Ranking minibinder variants against a lipocalin-like protein

The target is a lipocalin-like domain-containing protein from Weeksellaceae.

Target sequence: MKKITLIFLLITTLSMVTSCKKESTSNSSNQTEKTVSEKASDPTNYSTEYVLYNTEGKAVGGFDPKKHKILYNSQTYTAKEKEGKRKYYSNGTLTYEVKIKEDTYKLKNSSSKLLWKVKTYPDKIKISDNEENMNPFEIKNKNDTIEISKNGNILYSVKISGTDIFVNDKSKFKLSKAMDNYALGILSIEEIPMEQRLFLLMEYLYQNK

Starting binder: SGRERRRRILRRFYERLAEQGEPNADAHYDRLNAVLLANPELVANEGASDAEDDAIVDALLRAVQ

The two are predicted to dock like this:
């Protein structure tokens, strides 16, 4: 393939990029989640690579990127894989599906309804509740601080200190094992149900390892 | 395959756009990624030098102006 012809094709294609504004109207999926669940079962009886604790030392849930396992609220979720998909079951019943593409994945419920679409960029993660990627949460790592914004407004500021996770300067979570990954900012997004935050985080960690 | 080269070129291109403060960096990234995924032969040579990759990135940056 000739380099000059190739570069010309790339240049003409990119020159057609328009300034698109993200849509302003969005009904956030579902409702704002309660800040902390204290009813999670003790996941120490189920081996997962990571366990998430609240500030009172009670387990919120467990997740294992290598095994595609999640423990939450006395439920164990395990995956069966197909080309481009991971289907998660609890007690033999389909609960969630993750549809995977390069740099993008979608969390869907058992009825194939889109819950969250994740797009990854070199410097940020976008999470939206729609196929068009409109009005997303944006997770950026700015030096020692993970910033979560939406519509240009910073909603959460997250710092990781060892196993401790601080949200807006308050201790909110502790991990059983330290992790240096700004995707932990997903855990701060109160608009996403906690169970779904665990799926999104685990899938990010597996897909971007 | 060219998967690693594609990701390297995309990363360098995006980082340079961000340094320039390009307001449409995400759209440019998405479009380039789609083109490279649809035309994998464009980056199939995993043995390409850094200079070859940088020349491509430089040309793409000029086109975005």
């Amino acid at each position: 393939m000739k380099k000059i012809t190739l570069i010309f094709l790339l240049i003409t294609t990119l020159s057609m990029v328009t300034s698109c504004k993200k849509e302003s109207t969005s009904n956030s999926s579902n409702q704002t989640e309660k800040t902390v669940s204290e009813k999670a079962s003790d996941p120490t009886n189920y081996s997962t690579e990571y366990v998430l604790y609240n500030t009172e030392g009670k387990a919120v849930g467990g997740f294992d990127p290598k095994k595609h396992k999640i423990l939450y609220n006395s439920q164990t979720y395990t995956a069966k894989e197909k080309e481009g998909k991971r289907k998660y079951y609890s007690n033999g019943t389909l609960t969630y599906e993750v549809k995977i593409k390069e740099d993008t994945y979608k969390l869907k419920n058992s009825s194939s309804k889109l819950l969250w679409k994740v797009k990854t960029y070199p410097d940020k993660i976008k999470i939206s509740d729609n196929e068009e990627n409109m009005n997303p949460f944006e997770i950026k790592n700015k030096n020692d601080t993970i910033e979560i914004s939406k519509n240009g407004n910073i909603l959460y500021s997250v710092k990781i200190s060892g196993t401790d996770i601080f949200v807006n300067d308050k201790s909110k979570f502790k991990l059983s094992k330290a992790m240096d990954n700004y995707a932990l900012g997903i855990l701060s997004i109160e608009e996403i149900p906690m169970e779904q935050r665990l799926f999104l985080l685990m899938e990010y960690l597996y897909q971007n390892k | 395959s060219g998967r690693e080269r594609r990701r390297r070129i995309l990363r360098r291109f995006y980082e340079r756009l961000a340094e320039q403060g390009e307001p449409n960096a995400d759209a440019h990234y998405d479009r380039l990624n789609a083109v490279l995924l649809a035309n994998p032969e464009l980056v199939a040579n995993e043995g390409a030098s850094d200079a070859e990759d940088d020349a491509i990135v430089d040309a793409l940056l000029r086109a975005v102006q």

All structures and binding effects here are computed by a model, not measured.

1. L60Y/A63Q. In binder helix 4, L60 touches target L10 and L14, and A63 touches target I11. Computed binding is about unchanged, so the start remains the running best. The binder shifts, with Y60 still on target L10 and Q63 on I11, which suggests that these sites have room for larger, more polar side chains.

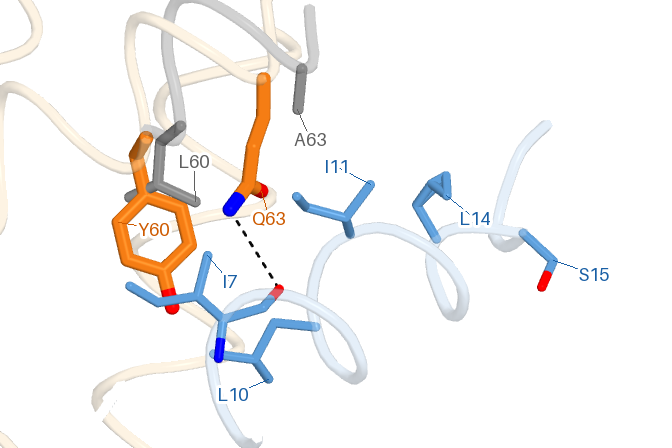
L60Y/A63Q near target L10, I11 and L14, with old side chains gray, new ones orange and target residues blue. These views use one predicted model apiece and draw its polar contacts as dashes; the discussion ignores those that don't recur across predictions.

2. Y14W/D30S. Y14 in helix 1 lies against target Y121, P122 and D123, hydrogen bonding to D123 and K124. D30 in helix 2 pairs with target K119 and hydrogen bonds to Y121. The mutant ranks worse. W14 lacks the bond to target K124, while S30 keeps only a hydrogen bond to target K119. Either loss could be responsible.

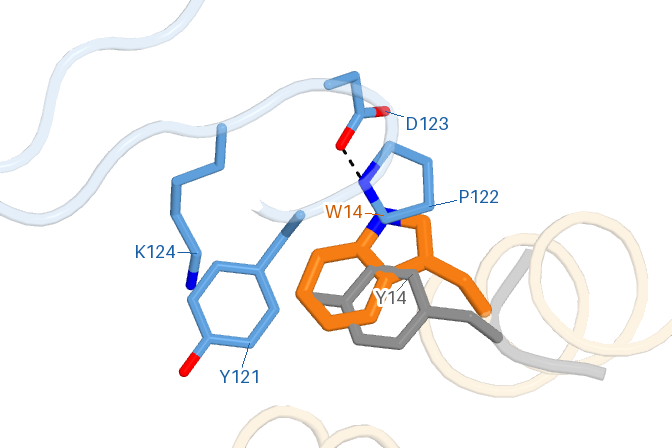
Y14W beside target Y121, P122, D123 and K124.

3. V35Y/A59W. V35 in helix 2 contacts target L10 and T13, and A59 in helix 4 contacts target I7. The pair is predicted to be harmless, but is not kept. Y35 now meets target I7, and W59 meets target I4 and T5. The shifted pose seems to trade one set of packing contacts for another.

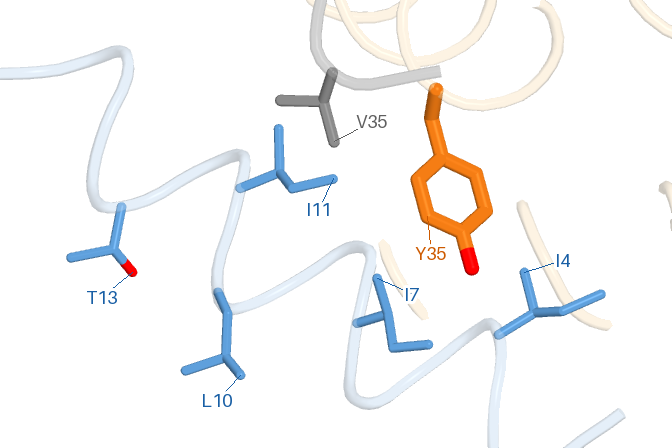
V35Y with target I7, L10 and T13.

4. R7Q/Y14T/D26N. R7 in helix 1 forms salt bridges with target E102 and D103, Y14 covers target Y121 to D123, and D26 in helix 2 pairs with target K124 and K126. Computed binding goes down sharply, and the model cannot place the binder reliably. Removing two complementary charges and a ring together probably costs too much.

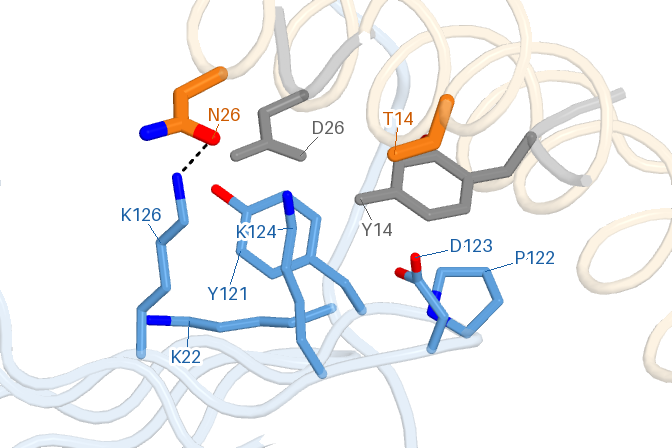
D26N and Y14T with target Y121, P122, D123, K124 and K126.

5. D26L/Y29E. Besides its lysine partners, D26 touches target Y121, while nearby Y29 rests on target Y121 and P122. The predicted effect is strongly negative, with no dependable pose. Leucine cannot form salt bridges and glutamate is a poor substitute for a ring, so both changes are suspects.

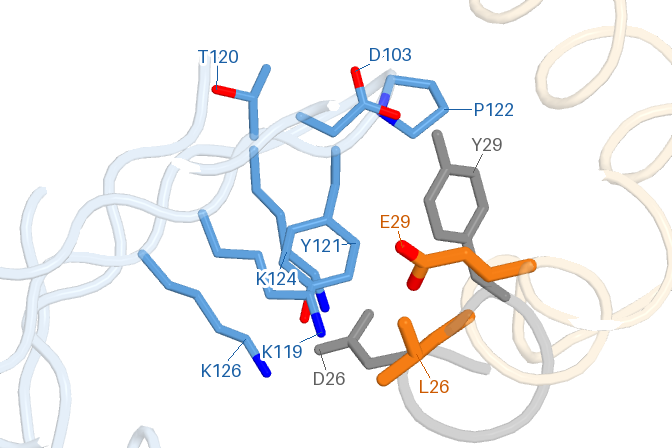
Y29E and D26L with target Y121, P122, K124 and K126.

6. R31Q/E41A. R31 in helix 2 hydrogen bonds to the backbone of target T13 and lies along L14, M16 and V17. E41 in helix 3 touches target M1. The ranking hardly moves, and the start stays. In a shifted pose, Q31 finds target I4 and A41 has no lasting partner, so the original contacts look dispensable.

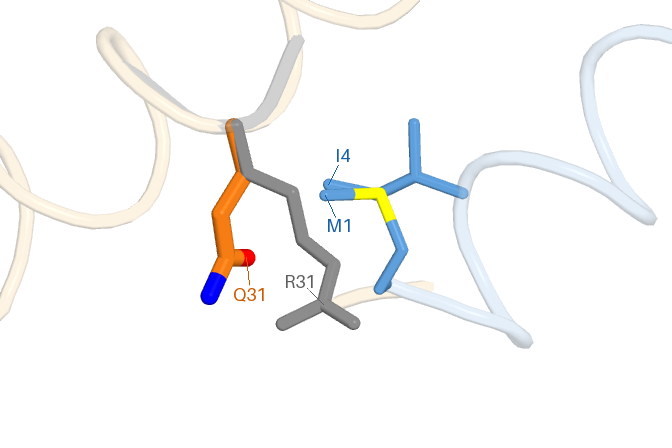
R31Q near target M1 and I4, with the old binder overlaid on the new pose.

7. R11D/A63V. R11 in helix 1 leans on target P122, and A63 on target I11. The calculation disfavors this mutant. V63 adds a contact with target F8, but D11 only grazes target P122. A short acidic side chain may be a poor match for a target loop that also carries D123, though its effect is not isolated.

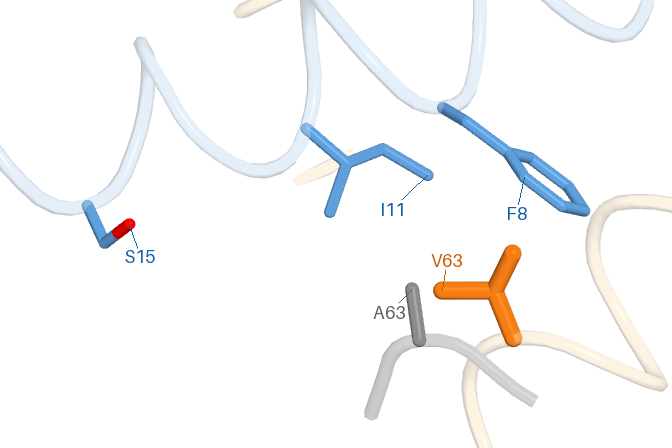
A63V beside target F8, I11 and S15.

8. H28M/L42D. H28 in helix 2 touches target V17, and L42 in helix 3 touches target L6. The predicted effect is neutral, and neither change is kept. The binder moves, leaving M28 without a regular partner and D42 just brushing target K3 and I4. These contacts with the target's N-terminal segment apparently contribute little.

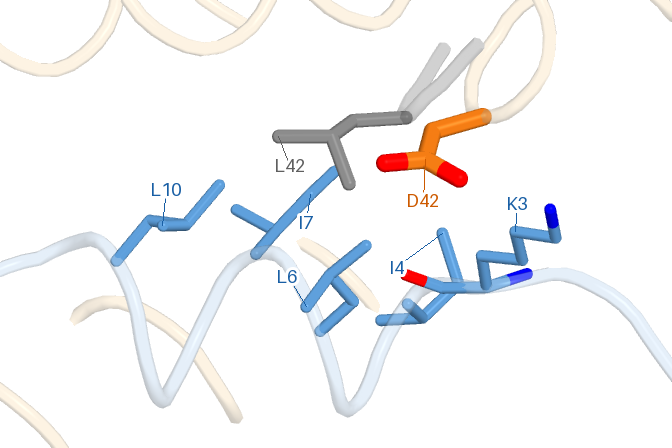
L42D with target K3, I4 and L6.

9. A18K/A27E. A18 in helix 1 makes no consistent contact, and A27 in helix 2 scarcely reaches target V17. Computed binding goes up, making this the running best. K18 forms a salt bridge with target D123, despite the like charge of target K124 nearby, and E27 packs against target V17. The added charge pair is a plausible cause, but either change could contribute.

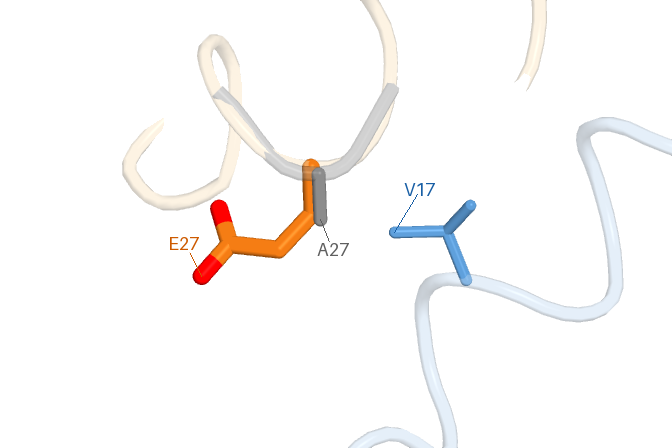
A27E next to target V17.

10. R11W/Y14M. In the new running best, R11 skims target P122, while Y14 covers target Y121 to D123 and hydrogen bonds to D123. This pair is predicted to be harmful. The pose shifts, and both W11 and M14 touch only target P122. The added packing at position 11 probably cannot replace tyrosine's broad contact and hydrogen bond.

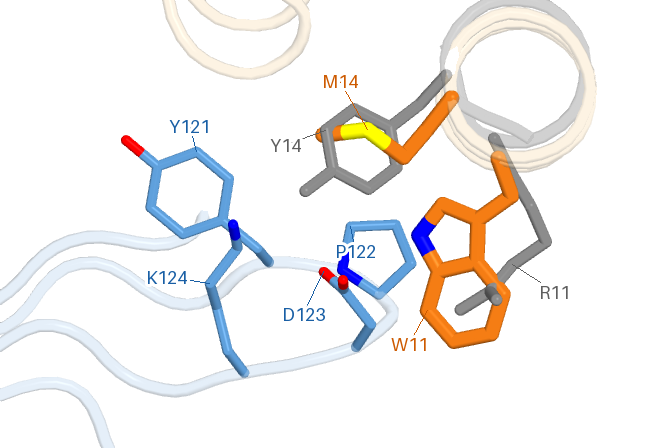
Y14M and R11W with target Y121, P122, D123 and K124.

11. F13H/L36E/A59R. F13 in helix 1 touches target L14, L36 in helix 2 touches target L10, and A59 lightly contacts target I7 and I11. The mutant ranks far worse. In the altered pose, none of the new residues holds a target contact. Polar groups likely suit this greasy surface poorly, and may also disturb the binder's own packing.

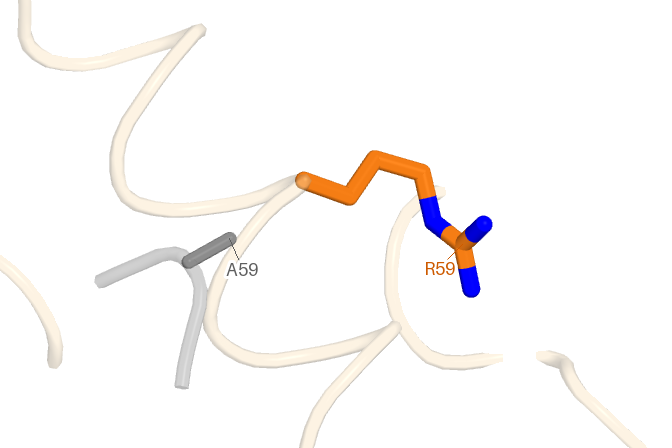
A59R with the old binder overlaid on the new pose and no target residue close enough to draw.

12. L32V/N33L. In helix 2, L32 touches target L10 and N33 hydrogen bonds to target D103. The calculation favors the mutant, which becomes the running best. V32 lets go of the target, while L33 packs against target E102 and D103. The gain may come from that packing or from the accompanying shift in pose.

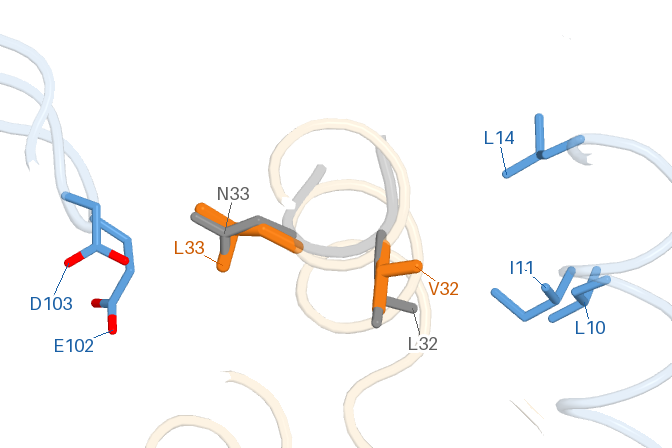
N33L and L32V with target L10, E102 and D103.

13. R31L/L37Y/E52F. R31 now touches target L14, L37 in helix 2 touches target E102, and E52 in helix 4 has no stable partner. The predicted effect is negative. The binder repositions, with L31 on target L6, I7 and L10, Y37 still on target E102, and F52 on target K21. These contacts do not explain the drop.

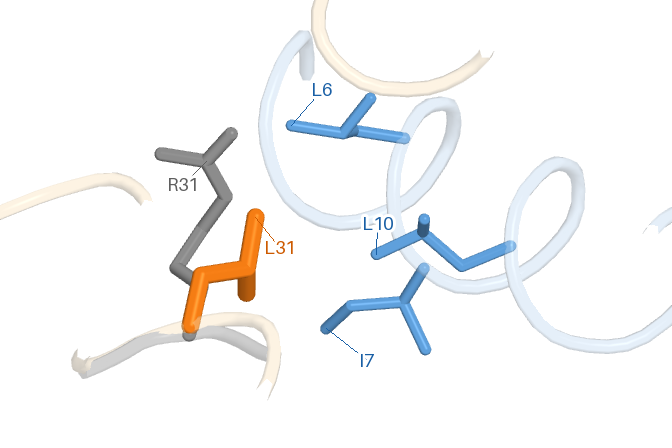
R31L near target L6, I7 and L10, with the old binder superimposed on the new pose.

14. R6Q/A63L. R6 in helix 1 pairs with target E102, and A63 sits on target I11. Computed binding goes down. Q6 hardly reaches its old partner, L63 moves to target K3 and I7, and binder R7 loses its bridge to target D103. Reduced charge pairing with the acidic loop is a likely reason.

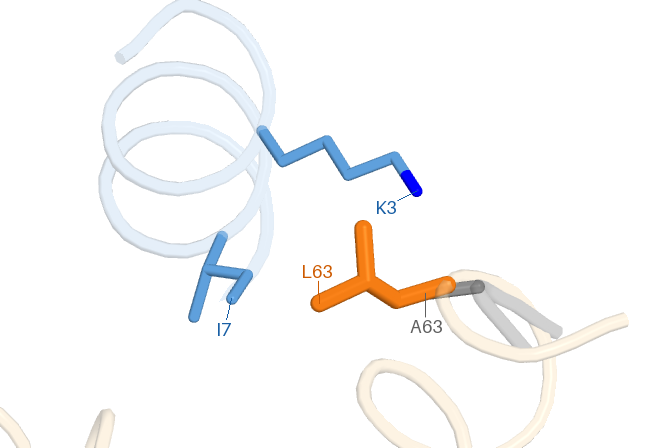
A63L near target K3 and I7, with the old binder overlaid on the new pose.

15. L33Q/L42A. L33 lies against target E102 and D103, and L42 against target L6, I7 and L10. The mutant ranks about level, so the running best stands. Q33 hydrogen bonds to target D103 and K119, while A42 only grazes target L6. Position 33 seems able to use either polar bonds or packing.

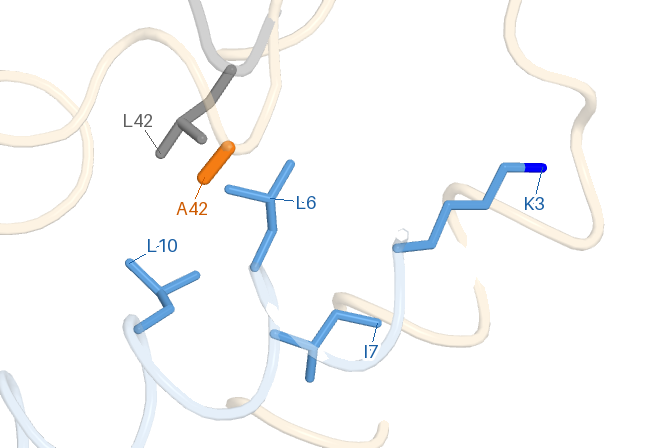
L42A with target L6, I7 and L10.

16. D26N/D30E. D26 pairs with target K124 and K126, D30 pairs with target K119, and both touch target Y121. The calculation strongly disfavors these conservative changes. E30 keeps the same contacts, but N26 exchanges its salt bridges for a hydrogen bond to target K124. That points to the lost charge at position 26, although the longer E30 could also matter.

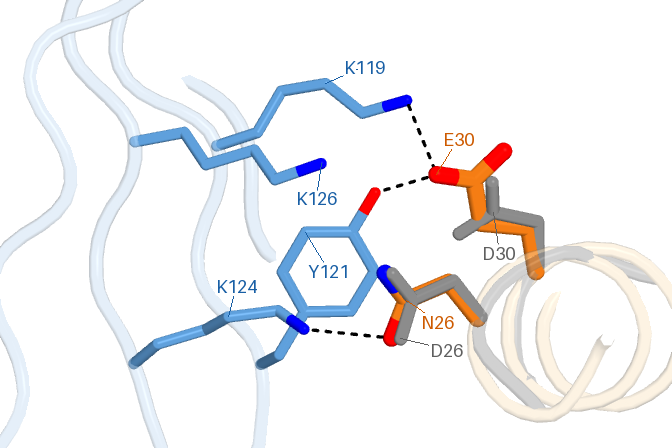
D26N/D30E with target K119, Y121, K124 and K126, the old binder overlaid on the new pose.

17. D30Y/R31E/A63D. D30 engages target K119 and Y121, R31 touches target L14, and A63 touches target I11. The predicted effect is positive, and all three changes are kept. In a shifted pose, Y30 packs against target D103, K119 and Y121 and hydrogen bonds to the backbone of D103 and T120. E31 has no persistent contact, and D63 lies on target I7 and L10. Tyrosine's reach across loop and strand may outweigh the lost salt bridge, but no mutant tests it alone.

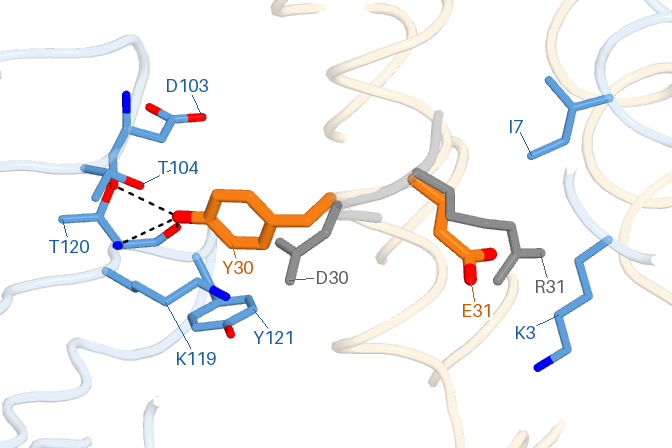
D30Y and R31E with target D103, K119, T120 and Y121, the old binder superimposed on the new pose.

The overall best is mutant 17, which carries A18K/A27E/D30Y/R31E/L32V/N33L/A63D and ranks far better than the start, with a confidently predicted interface.

Final binder: SGRERRRRILRRFYERLKEQGEPNADEHYYEVLAVLLANPELVANEGASDAEDDAIVDALLRDVQ

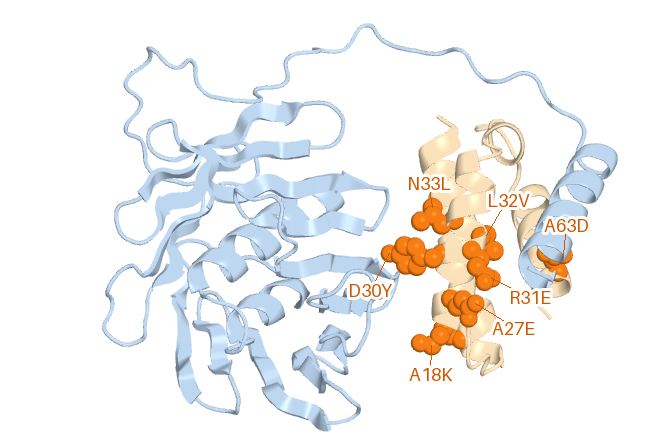
The whole final complex, with the target pale blue, the binder pale orange and side chains that differ from the start as orange spheres.

The predictions favor a binder whose first two helices grip the target's E102/D103 loop and its K119 to K126 stretch. They favor complementary charges: binder R6 and R7 facing the acidic loop, K18 facing target D123, and especially D26 facing target K124 and K126. Every mutant that replaces D26 ranks far worse, although each also carries other changes.

Around target Y121 and P122, the favored design has tyrosines at binder positions 14, 29 and 30, each combining packing with hydrogen bonding. Binder R11 rests on target P122, and L33 and L37 on target E102, with glutamine apparently tolerated at 33.

The calculations argue against neutralizing binder R6, R7 or D26, replacing Y14, or making F13, L36 and A59 polar together. They give little reason to add hydrophobic bulk facing the target's N-terminal helix, where such changes rearrange the contacts without improving predicted binding.